Q: The target is Ubiquitin-like protein 3, with this sequence: MSSNVPADMINLRLILVSGKTKEFLFSPNDSASDIAKHVYDNWPMDWEEEQVSSPNILRLIYQGRFLHGNVTLGALKLPFGKTTVMHLVARETLPEPNSQGQRNREKTGESNCCVIL

The starting design is a 68-residue minibinder: QEFSLEYIRYMYEIVLERANGGRRRKFRSIYRRIMRAVRNRDRKTIKRLMRQFMEMFIDFLEELDLNQ

In silico complex, binder last:
Amino acid sequence: MSSNVPADMINLRLILVSGKTKEFLFSPNDSASDIAKHVYDNWPMDWEEEQVSSPNILRLIYQGRFLHGNVTLGALKLPFGKTTVMHLVARETLPEPNSQGQRNREKTGESNCCVIL
Amino acid sequence: QEFSLEYIRYMYEIVLERANGGRRRKFRSIYRRIMRAVRNRDRKTIKRLMRQFMEMFIDFLEELDLNQ
């Protein structure tokens, strides 16, 4: 069945740091955030030891780069009918006090800077 | 399990391409320890070191993402 992925779906093989893998089908309209949420909500039974507390700490890595949450699979132009490998990793993000200078509440400018690249 | 080892090699080559010398040496050290554990068939050490390698790799990619 993996070689017969539906023509309008993308097959992702997700790899955990433990080495465990599982394949999931997604549409080109699914974003990295959508994928993380879906996997969290449909967490495989054999991944019990890797269970996470929230979908928000799940990140996808493709071709050696983290995917932004808003990136869709369609934007990556992944081949239909083939399996694409990505890492699924858990990166717990501590509540950031915004740059740690203690008086570090001024992150508004940083957000705008990140948009540029 | 064989898949995991092949994937570690893949990630190590990304490190060799994108990391500086200090970072490369850290990855090389753990990579060689993994290969030794494989030769010794020490499954417990393999699992532990592969997880450590993966975590170091994710940290490295996060740093690259922030510094590009």
């Amino acid at each position: 069945m993996s070689s017969n992925v539906p023509a309008d779906m993308i097959n992702l093989r997700l790899i955990l740091v433990s080495g465990k893998t599982k394949e999931f089908l997604f549409s080109p309209n699914d974003s990295a955030s959508d994928i993380a949420k879906h996997v969290y909500d449909n967490w495989p039974m054999d991944w019990e030891e890797e269970q996470v507390s929230s979908p928000n700490i799940l990140r996808l890595i493709y071709q050696g780069r983290f995917l932004h949450g808003n990136v869709t699979l369609g934007a990556l132009k992944l081949p239909f009918g083939k399996t694409t490998v990505m890492h699924l990793v858990a990166r717990e993000t501590l509540p950031e006090p915004n740059s740690q200078g203690q008086r570090n509440r001024e992150k508004t400018g940083e957000s705008n800077c990140c948009v540029i690249l | 399990q064989e898949f995991s080892l092949e994937y570690i090699r893949y990630m190590y080559e990304i490190v060799l391409e994108r990391a500086n010398g200090g970072r490369r040496r850290k990855f090389r050290s753990i990579y060689r320890r993994i290969m030794r554990a494989v030769r010794n068939r020490d499954r417990k050490t393999i699992k532990r070191l592969m997880r450590q390698f993966m975590e170091m790799f994710i940290d490295f990619l996060e740093e690259l993402d922030l510094n590009q």

Where does it sit?

A: Mostly on the target's strands and adjoining loops. From the binder's third helix, Met54, Ile58 and Leu61 cover a largely hydrophobic patch including target Val17, Ile61, Phe66, His87 and Val89, while Asp59 and Glu62 form salt bridges with target Arg91. Binder Phe3 and Tyr7 reach target Ile15, Val85 and His87. All structures and effects here come from computation, not experiment.

Q: Is p.Ile58Gln predicted to be an improvement or a regression over the starting design?

A: A regression. Binder Ile58, in the third helix, rests against target Phe66, Val89 and Arg91, and with glutamine the model finds no reliable placement. A polar amide probably suits this greasy spot poorly.

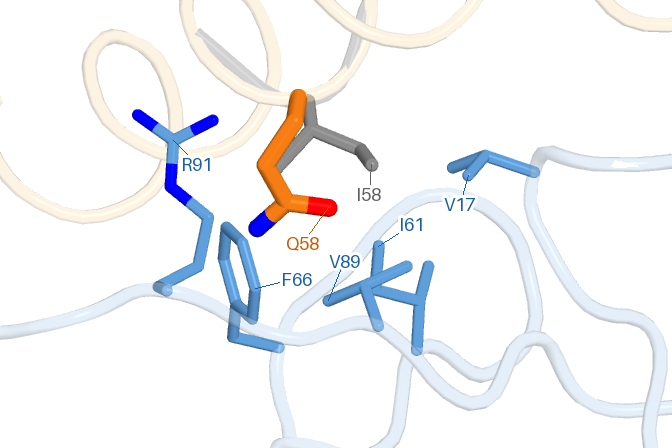
Binder p.Ile58Gln overlaid on the earlier pose near target Phe66, Val89 and Arg91, with the old side chain gray, the new one orange and target residues blue. Throughout, dashed lines are the polar contacts of just the one model drawn; the discussion ignores those that don't recur across predictions.

Q: How should p.Met54Ala with p.Gln68Phe rank in predicted binding?

A: Level with the start, which remains the current lead. In the third helix, Met54 touches target Val17 and His87; alanine keeps only Val17, and the pose moves. Binder position 68, at the tail, has no stable contact either way. Methionine's full length seems dispensable.

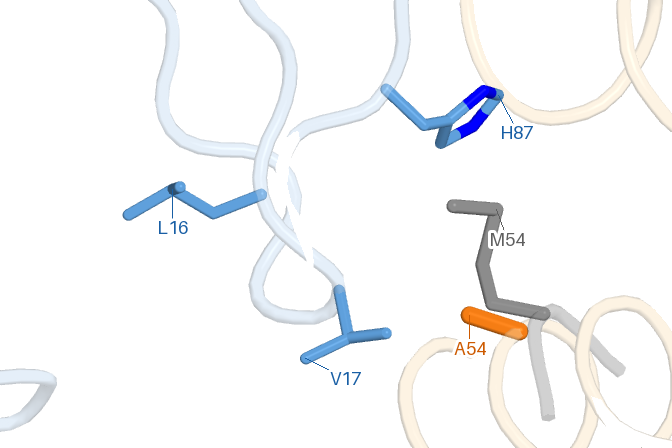
Binder p.Met54Ala with target Leu16, Val17 and His87.

Q: Would p.Tyr7Gln be worth keeping for binding?

A: Yes, predicted binding improves, and this mutant becomes the current lead. Tyr7, in the first helix, lies against target Val85 and His87 and hydrogen-bonds to the latter. Glutamine only packs against His87. The binder repositions, its Ile14 reaching target Gly64 and its Ile58 leaving target Phe66. Removing the bulky ring may allow a better overall seating.

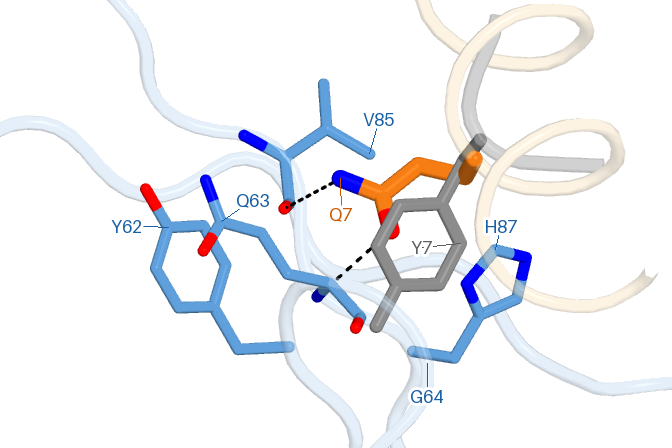
Binder p.Tyr7Gln with target Val85 and His87, the old binder overlaid on the new pose.

Q: Tell me whether p.Met54Glu is expected to gain or lose affinity.

A: It is expected to lose a great deal. Met54's contacts with target Val17 and His87 give way to an uncertain docking. Since alanine is tolerated here, the likely problem is burying a charge beside Val17.

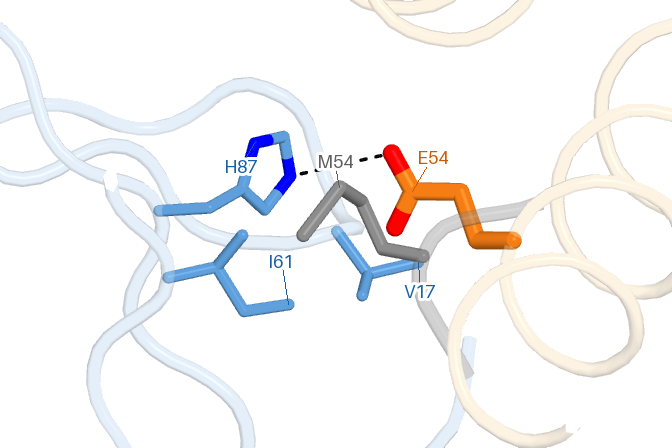
Binder p.Met54Glu with target Val17, Ile61 and His87.

Q: Is p.Arg23Tyr with p.Leu61Ile a predicted improvement or a regression?

A: Neither; it performs on par with the current lead. Binder position 23, in the second helix, makes no lasting contact with either side chain. In the third helix, Leu61 touches target Ile61 and Phe66, whereas isoleucine touches target Gly64, Arg65 and Phe66. The pose adjusts, bringing binder Ile14 against target Gln63. A similarly sized aliphatic residue apparently serves as well.

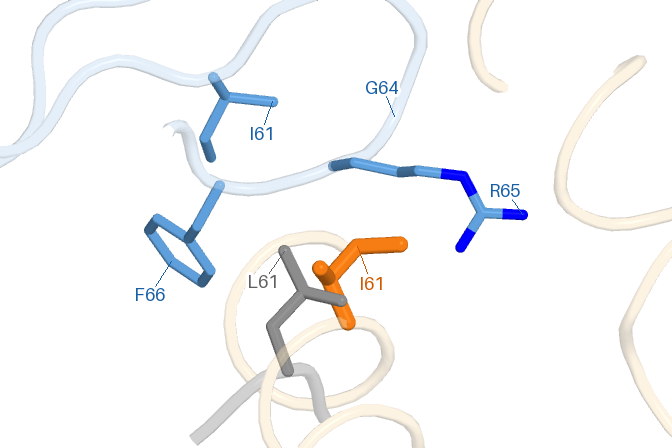
Binder p.Leu61Ile with target Ile61, Gly64, Arg65 and Phe66.

Q: Where does the model rank p.Gln68Lys?

A: Level with the current lead. The tail glutamine has no settled partner, and in a shifted pose the lysine lies near target Arg65. Like charges repel, but a flexible terminus can probably move away cheaply.

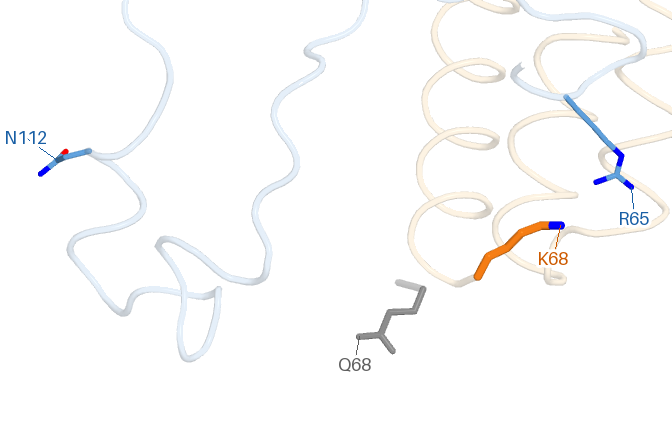
Binder p.Gln68Lys with target Arg65 and Asn112.

Q: If p.Met54Glu and p.Leu61Gln were adopted together, would they be worth keeping?

A: No, predicted binding declines sharply. Binder Met54 normally covers target Val17 and His87, and binder Leu61 covers target Ile61 and Phe66. With both polar, no dependable complex emerges. Glu54 alone is already very damaging, so the effect of Gln61 cannot be separated.

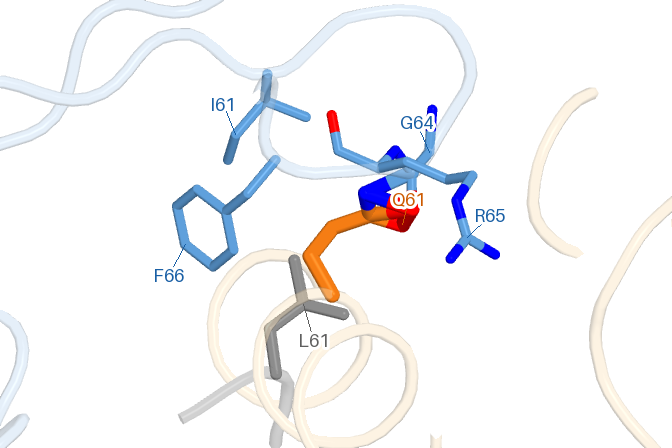
Binder p.Leu61Gln with target Ile61, Gly64, Arg65 and Phe66.

Q: Does p.Ser29Arg gain or lose computed affinity?

A: Neither; it is about unchanged. The pose shifts, but neither serine nor arginine at this second-helix position engages the target consistently, which likely explains the indifference.

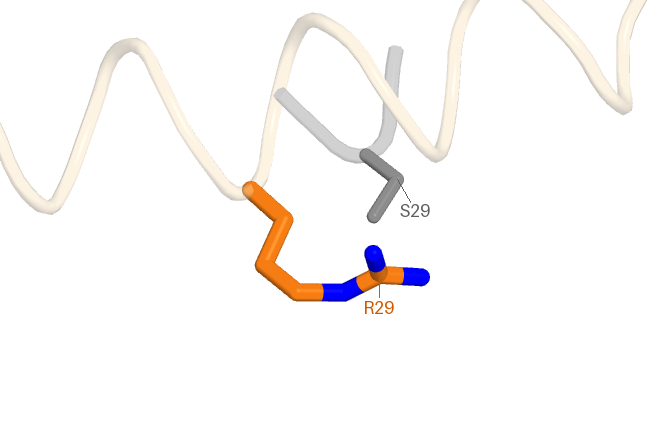
Binder p.Ser29Arg, with no target residue close enough to draw.

Q: Is p.Arg23Glu an improvement or a regression in the predictions?

A: Neither; it matches the current lead. Binder position 23 stays off the interface with either charge. The binder moves and its Ile14 leaves target Gly64, at no evident cost.

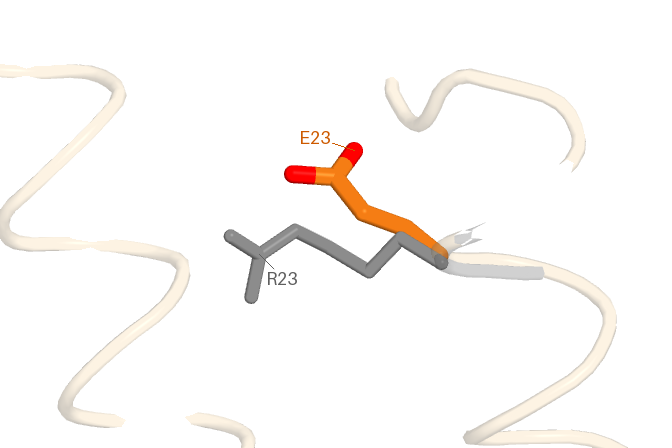
Binder p.Arg23Glu, the old binder overlaid on the new pose, with no target residue in range.

Q: How should p.Glu62Lys be ranked for predicted binding?

A: Far below the current lead. Glu62, in the third helix, lies against target Arg91 and forms a salt bridge with it. With lysine the binder has no convincing pose, plausibly because attraction becomes repulsion.

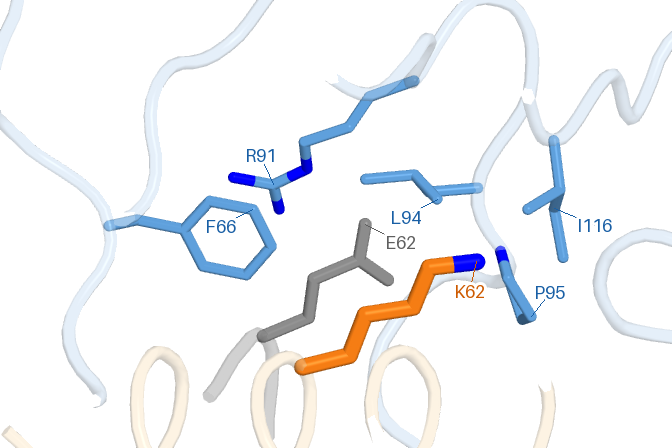
Binder p.Glu62Lys with target Phe66, Arg91, Leu94 and Pro95.

Q: Would p.Leu61Asp with p.Asp65Ser be worth adopting?

A: No, modelled binding falls steeply. Binder Leu61 sits on target Ile61 and Phe66, while Asp65, a helical turn later, only grazes target Arg59 and Phe66. The mutant cannot be placed reliably. A carboxylate on the hydrophobic patch is the likelier cause, though neither mutation is isolated.

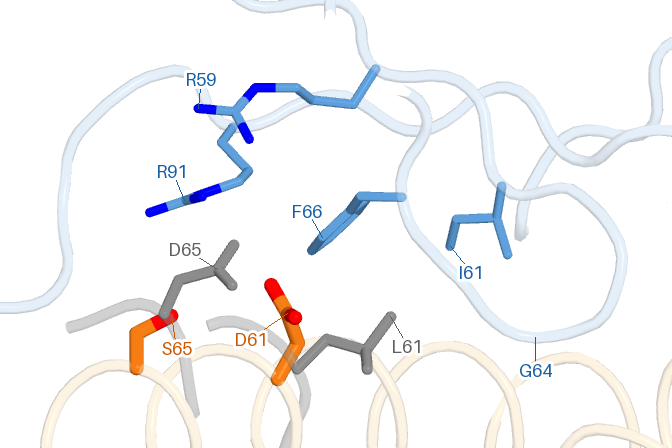
Binder p.Leu61Asp and p.Asp65Ser overlaid on the earlier pose near target Arg59, Ile61 and Phe66.

Q: Tell me whether p.Leu61Phe gains or loses predicted affinity.

A: It loses heavily. Leucine's fit against target Ile61 and Phe66 is replaced by no trustworthy pose. Hydrophobicity alone seems insufficient: isoleucine is accommodated, but a rigid aromatic ring may be too bulky.

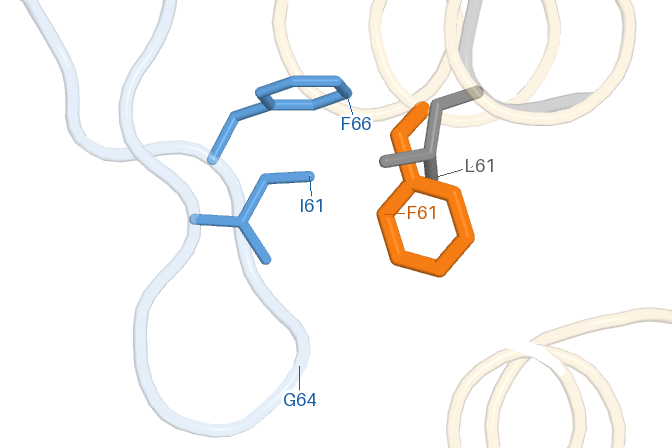
Binder p.Leu61Phe with target Ile61, Gly64 and Phe66.

Q: Is p.Arg18Tyr with p.Glu62Arg a computed improvement or a regression?

A: A large regression. Binder Arg18, in the first helix, sits near the like-charged target Arg65, and tyrosine would remove that repulsion. But Arg62 puts a positive charge where glutamate pairs with target Arg91, and the docking becomes uncertain. The lysine result points to position 62.

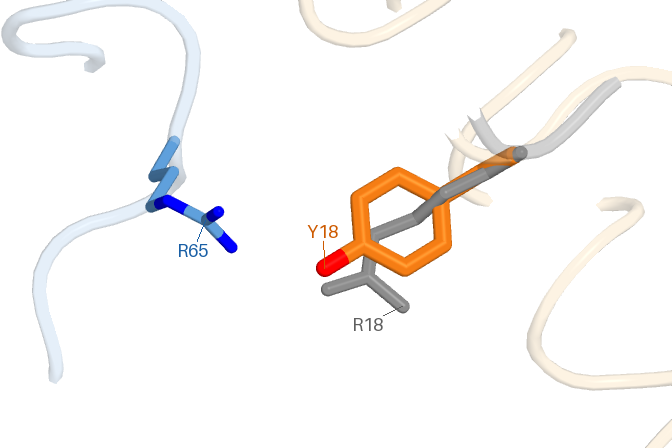
Binder p.Arg18Tyr overlaid on the earlier pose near target Arg65.

Q: How does p.Glu62Arg alone rank in the model?

A: Far below the current lead. The salt bridge to target Arg91 is gone, and no clear binding mode remains. This mutation is enough to account for the previous result, leaving Tyr18's effect unknown.

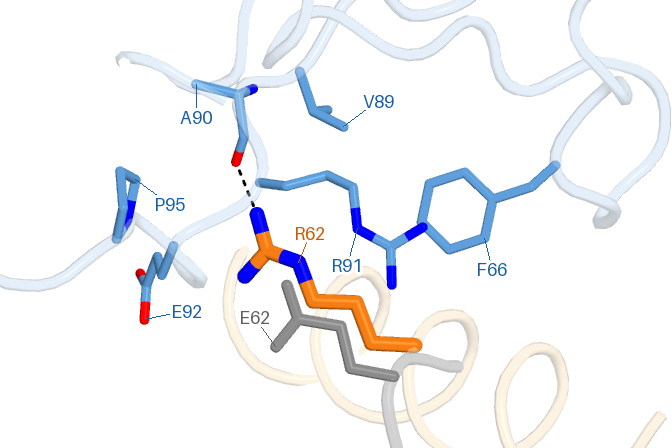
Binder p.Glu62Arg with target Phe66, Val89, Arg91 and Pro95.

Q: Would p.Glu62Lys with p.Gln68Glu be worth keeping?

A: No, predicted binding drops greatly. Binder Glu62 again gives up target Arg91, and the pose is unresolved. An acid at the otherwise unengaged position 68 does not compensate, suggesting that the charge's location matters.

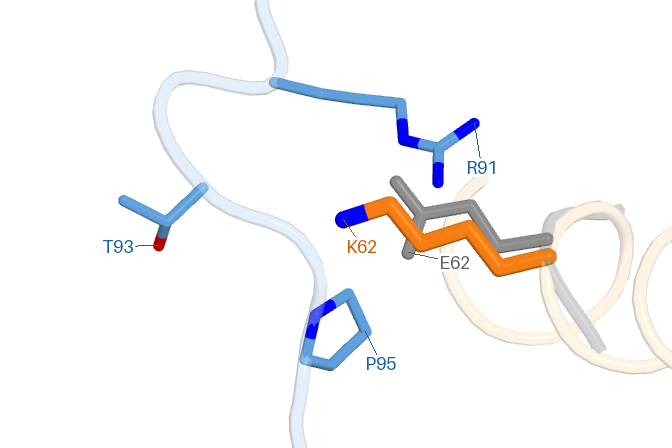
Binder p.Glu62Lys overlaid on the earlier pose near target Arg91, Thr93 and Pro95.

Q: Is p.Phe3Val with p.Asp65Gln expected to gain or lose affinity?

A: It gains substantially in the prediction and becomes the current lead. Phe3, in the binder's opening loop, has no stable contact in the previous lead. Valine packs against target Ile15 and Gly19 and makes a backbone hydrogen bond with Gly19. Binder Gln65 rests on target Phe66, which aspartate only brushes.

In the shifted pose, binder Gln1 touches target Thr21 and hydrogen-bonds to it backbone to backbone, binder Ile58 gains target Ile61, and binder Met54 leaves target His87. Valine favors an extended backbone, which may help pairing along the target's strand, and neutral glutamine may suit Phe66 better than a charge. Neither mutation can take the credit alone.

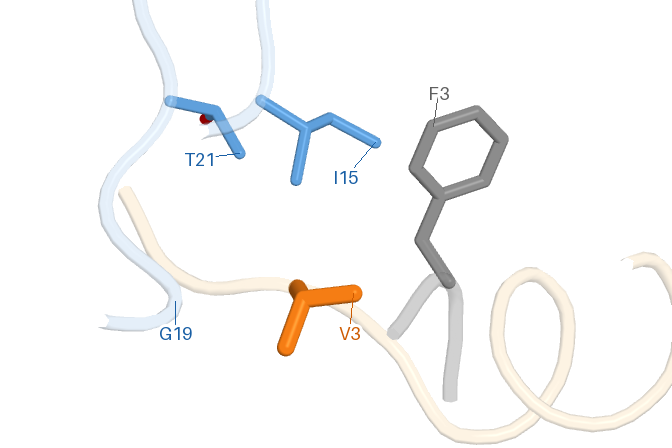
Binder p.Phe3Val with target Ile15, Gly19 and Thr21, the old binder overlaid on the new pose.

Q: Is p.Glu62Ile a predicted improvement or a regression?

A: A regression. Glutamate touches target Phe66 and pairs with Arg91; isoleucine keeps Phe66 and adds Pro95 but cannot form the salt bridge. Binder Arg51 gains target Ser18, while binder Ile58 loses target Ile61. The added packing apparently cannot replace the charge pair.

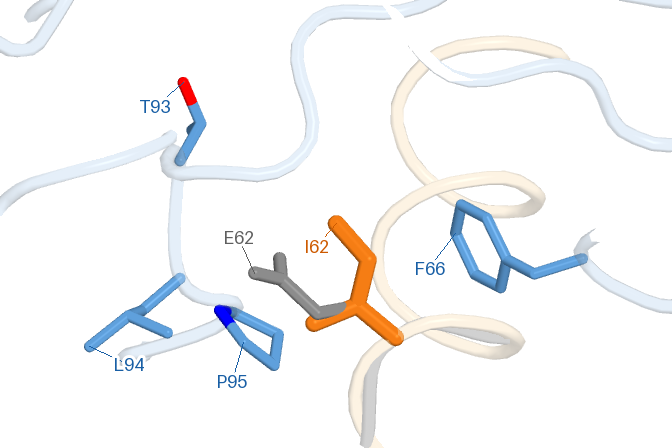
Binder p.Glu62Ile with target Phe66, Leu94 and Pro95, the old binder overlaid on the new pose.

Q: Where should p.Phe57Tyr rank in predicted binding?

A: Far above the current lead, which it replaces. In the third helix, Phe57 just skims target His87, and tyrosine skims both His87 and Gly64. The hydroxyl may suit a partly exposed edge, but these faint contacts do not explain so large a gain.

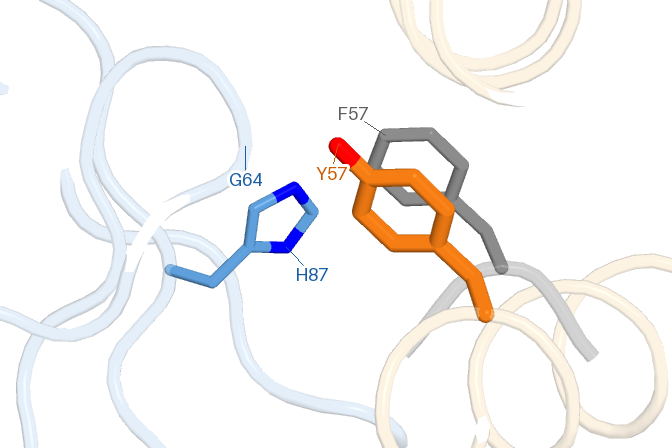
Binder p.Phe57Tyr with target Gly64 and His87.

Q: If p.Gln65Leu were adopted, would it be worth keeping?

A: Not especially; predicted binding barely changes, so glutamine stays. Binder Gln65 lies on target Phe66, and leucine adds Leu94 and Pro97. Extra hydrophobic contact at this rim seems to bring little.

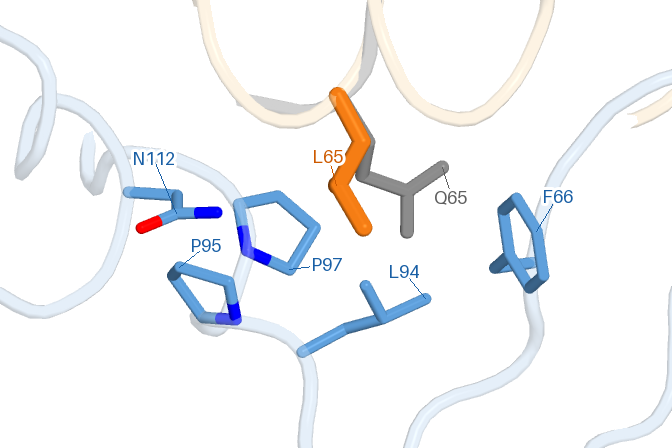
Binder p.Gln65Leu with target Phe66, Leu94 and Pro97, the old binder overlaid on the new pose.

Q: Which design is best overall?

A: The one carrying p.Phe3Val, p.Tyr7Gln, p.Phe57Tyr and p.Asp65Gln. It has a confidently modelled interface and is predicted to bind far better than the start.

Its sequence is: QEVSLEQIRYMYEIVLERANGGRRRKFRSIYRRIMRAVRNRDRKTIKRLMRQFMEMYIDFLEELQLNQ

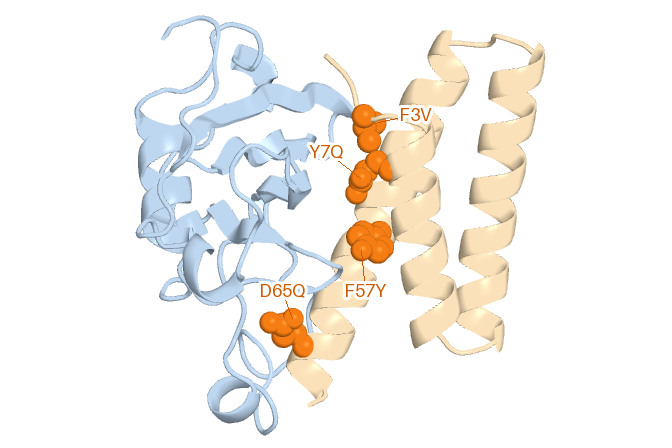
The final complex, with the target pale blue, the binder pale orange and side chains differing from the start as orange spheres.

Q: What does this target want from a binder?

A: The predictions favor a helix with a nonpolar center and an acidic flank. Binder Met54, Ile58 and Leu61 cover target Val17, Ile61, Phe66 and Val89. Position 54 tolerates alanine, 58 prefers isoleucine to glutamine, and 61 suits leucine or isoleucine. Binder Glu62 pairs with target Arg91, as does Asp59, which is never varied.

Around that core, they favor glutamine at binder position 7, tyrosine at 57, and Val3 combined with Gln65, with the binder's opening backbone hydrogen-bonded to target Gly19 and Thr21. Leucine serves equally at 65, and the mutations at binder positions 23, 29 and 68 show little effect.

They disfavor charged or polar side chains on the hydrophobic patch, an aromatic ring at binder position 61, and losing the acid at 62, above all to a positive residue facing target Arg91.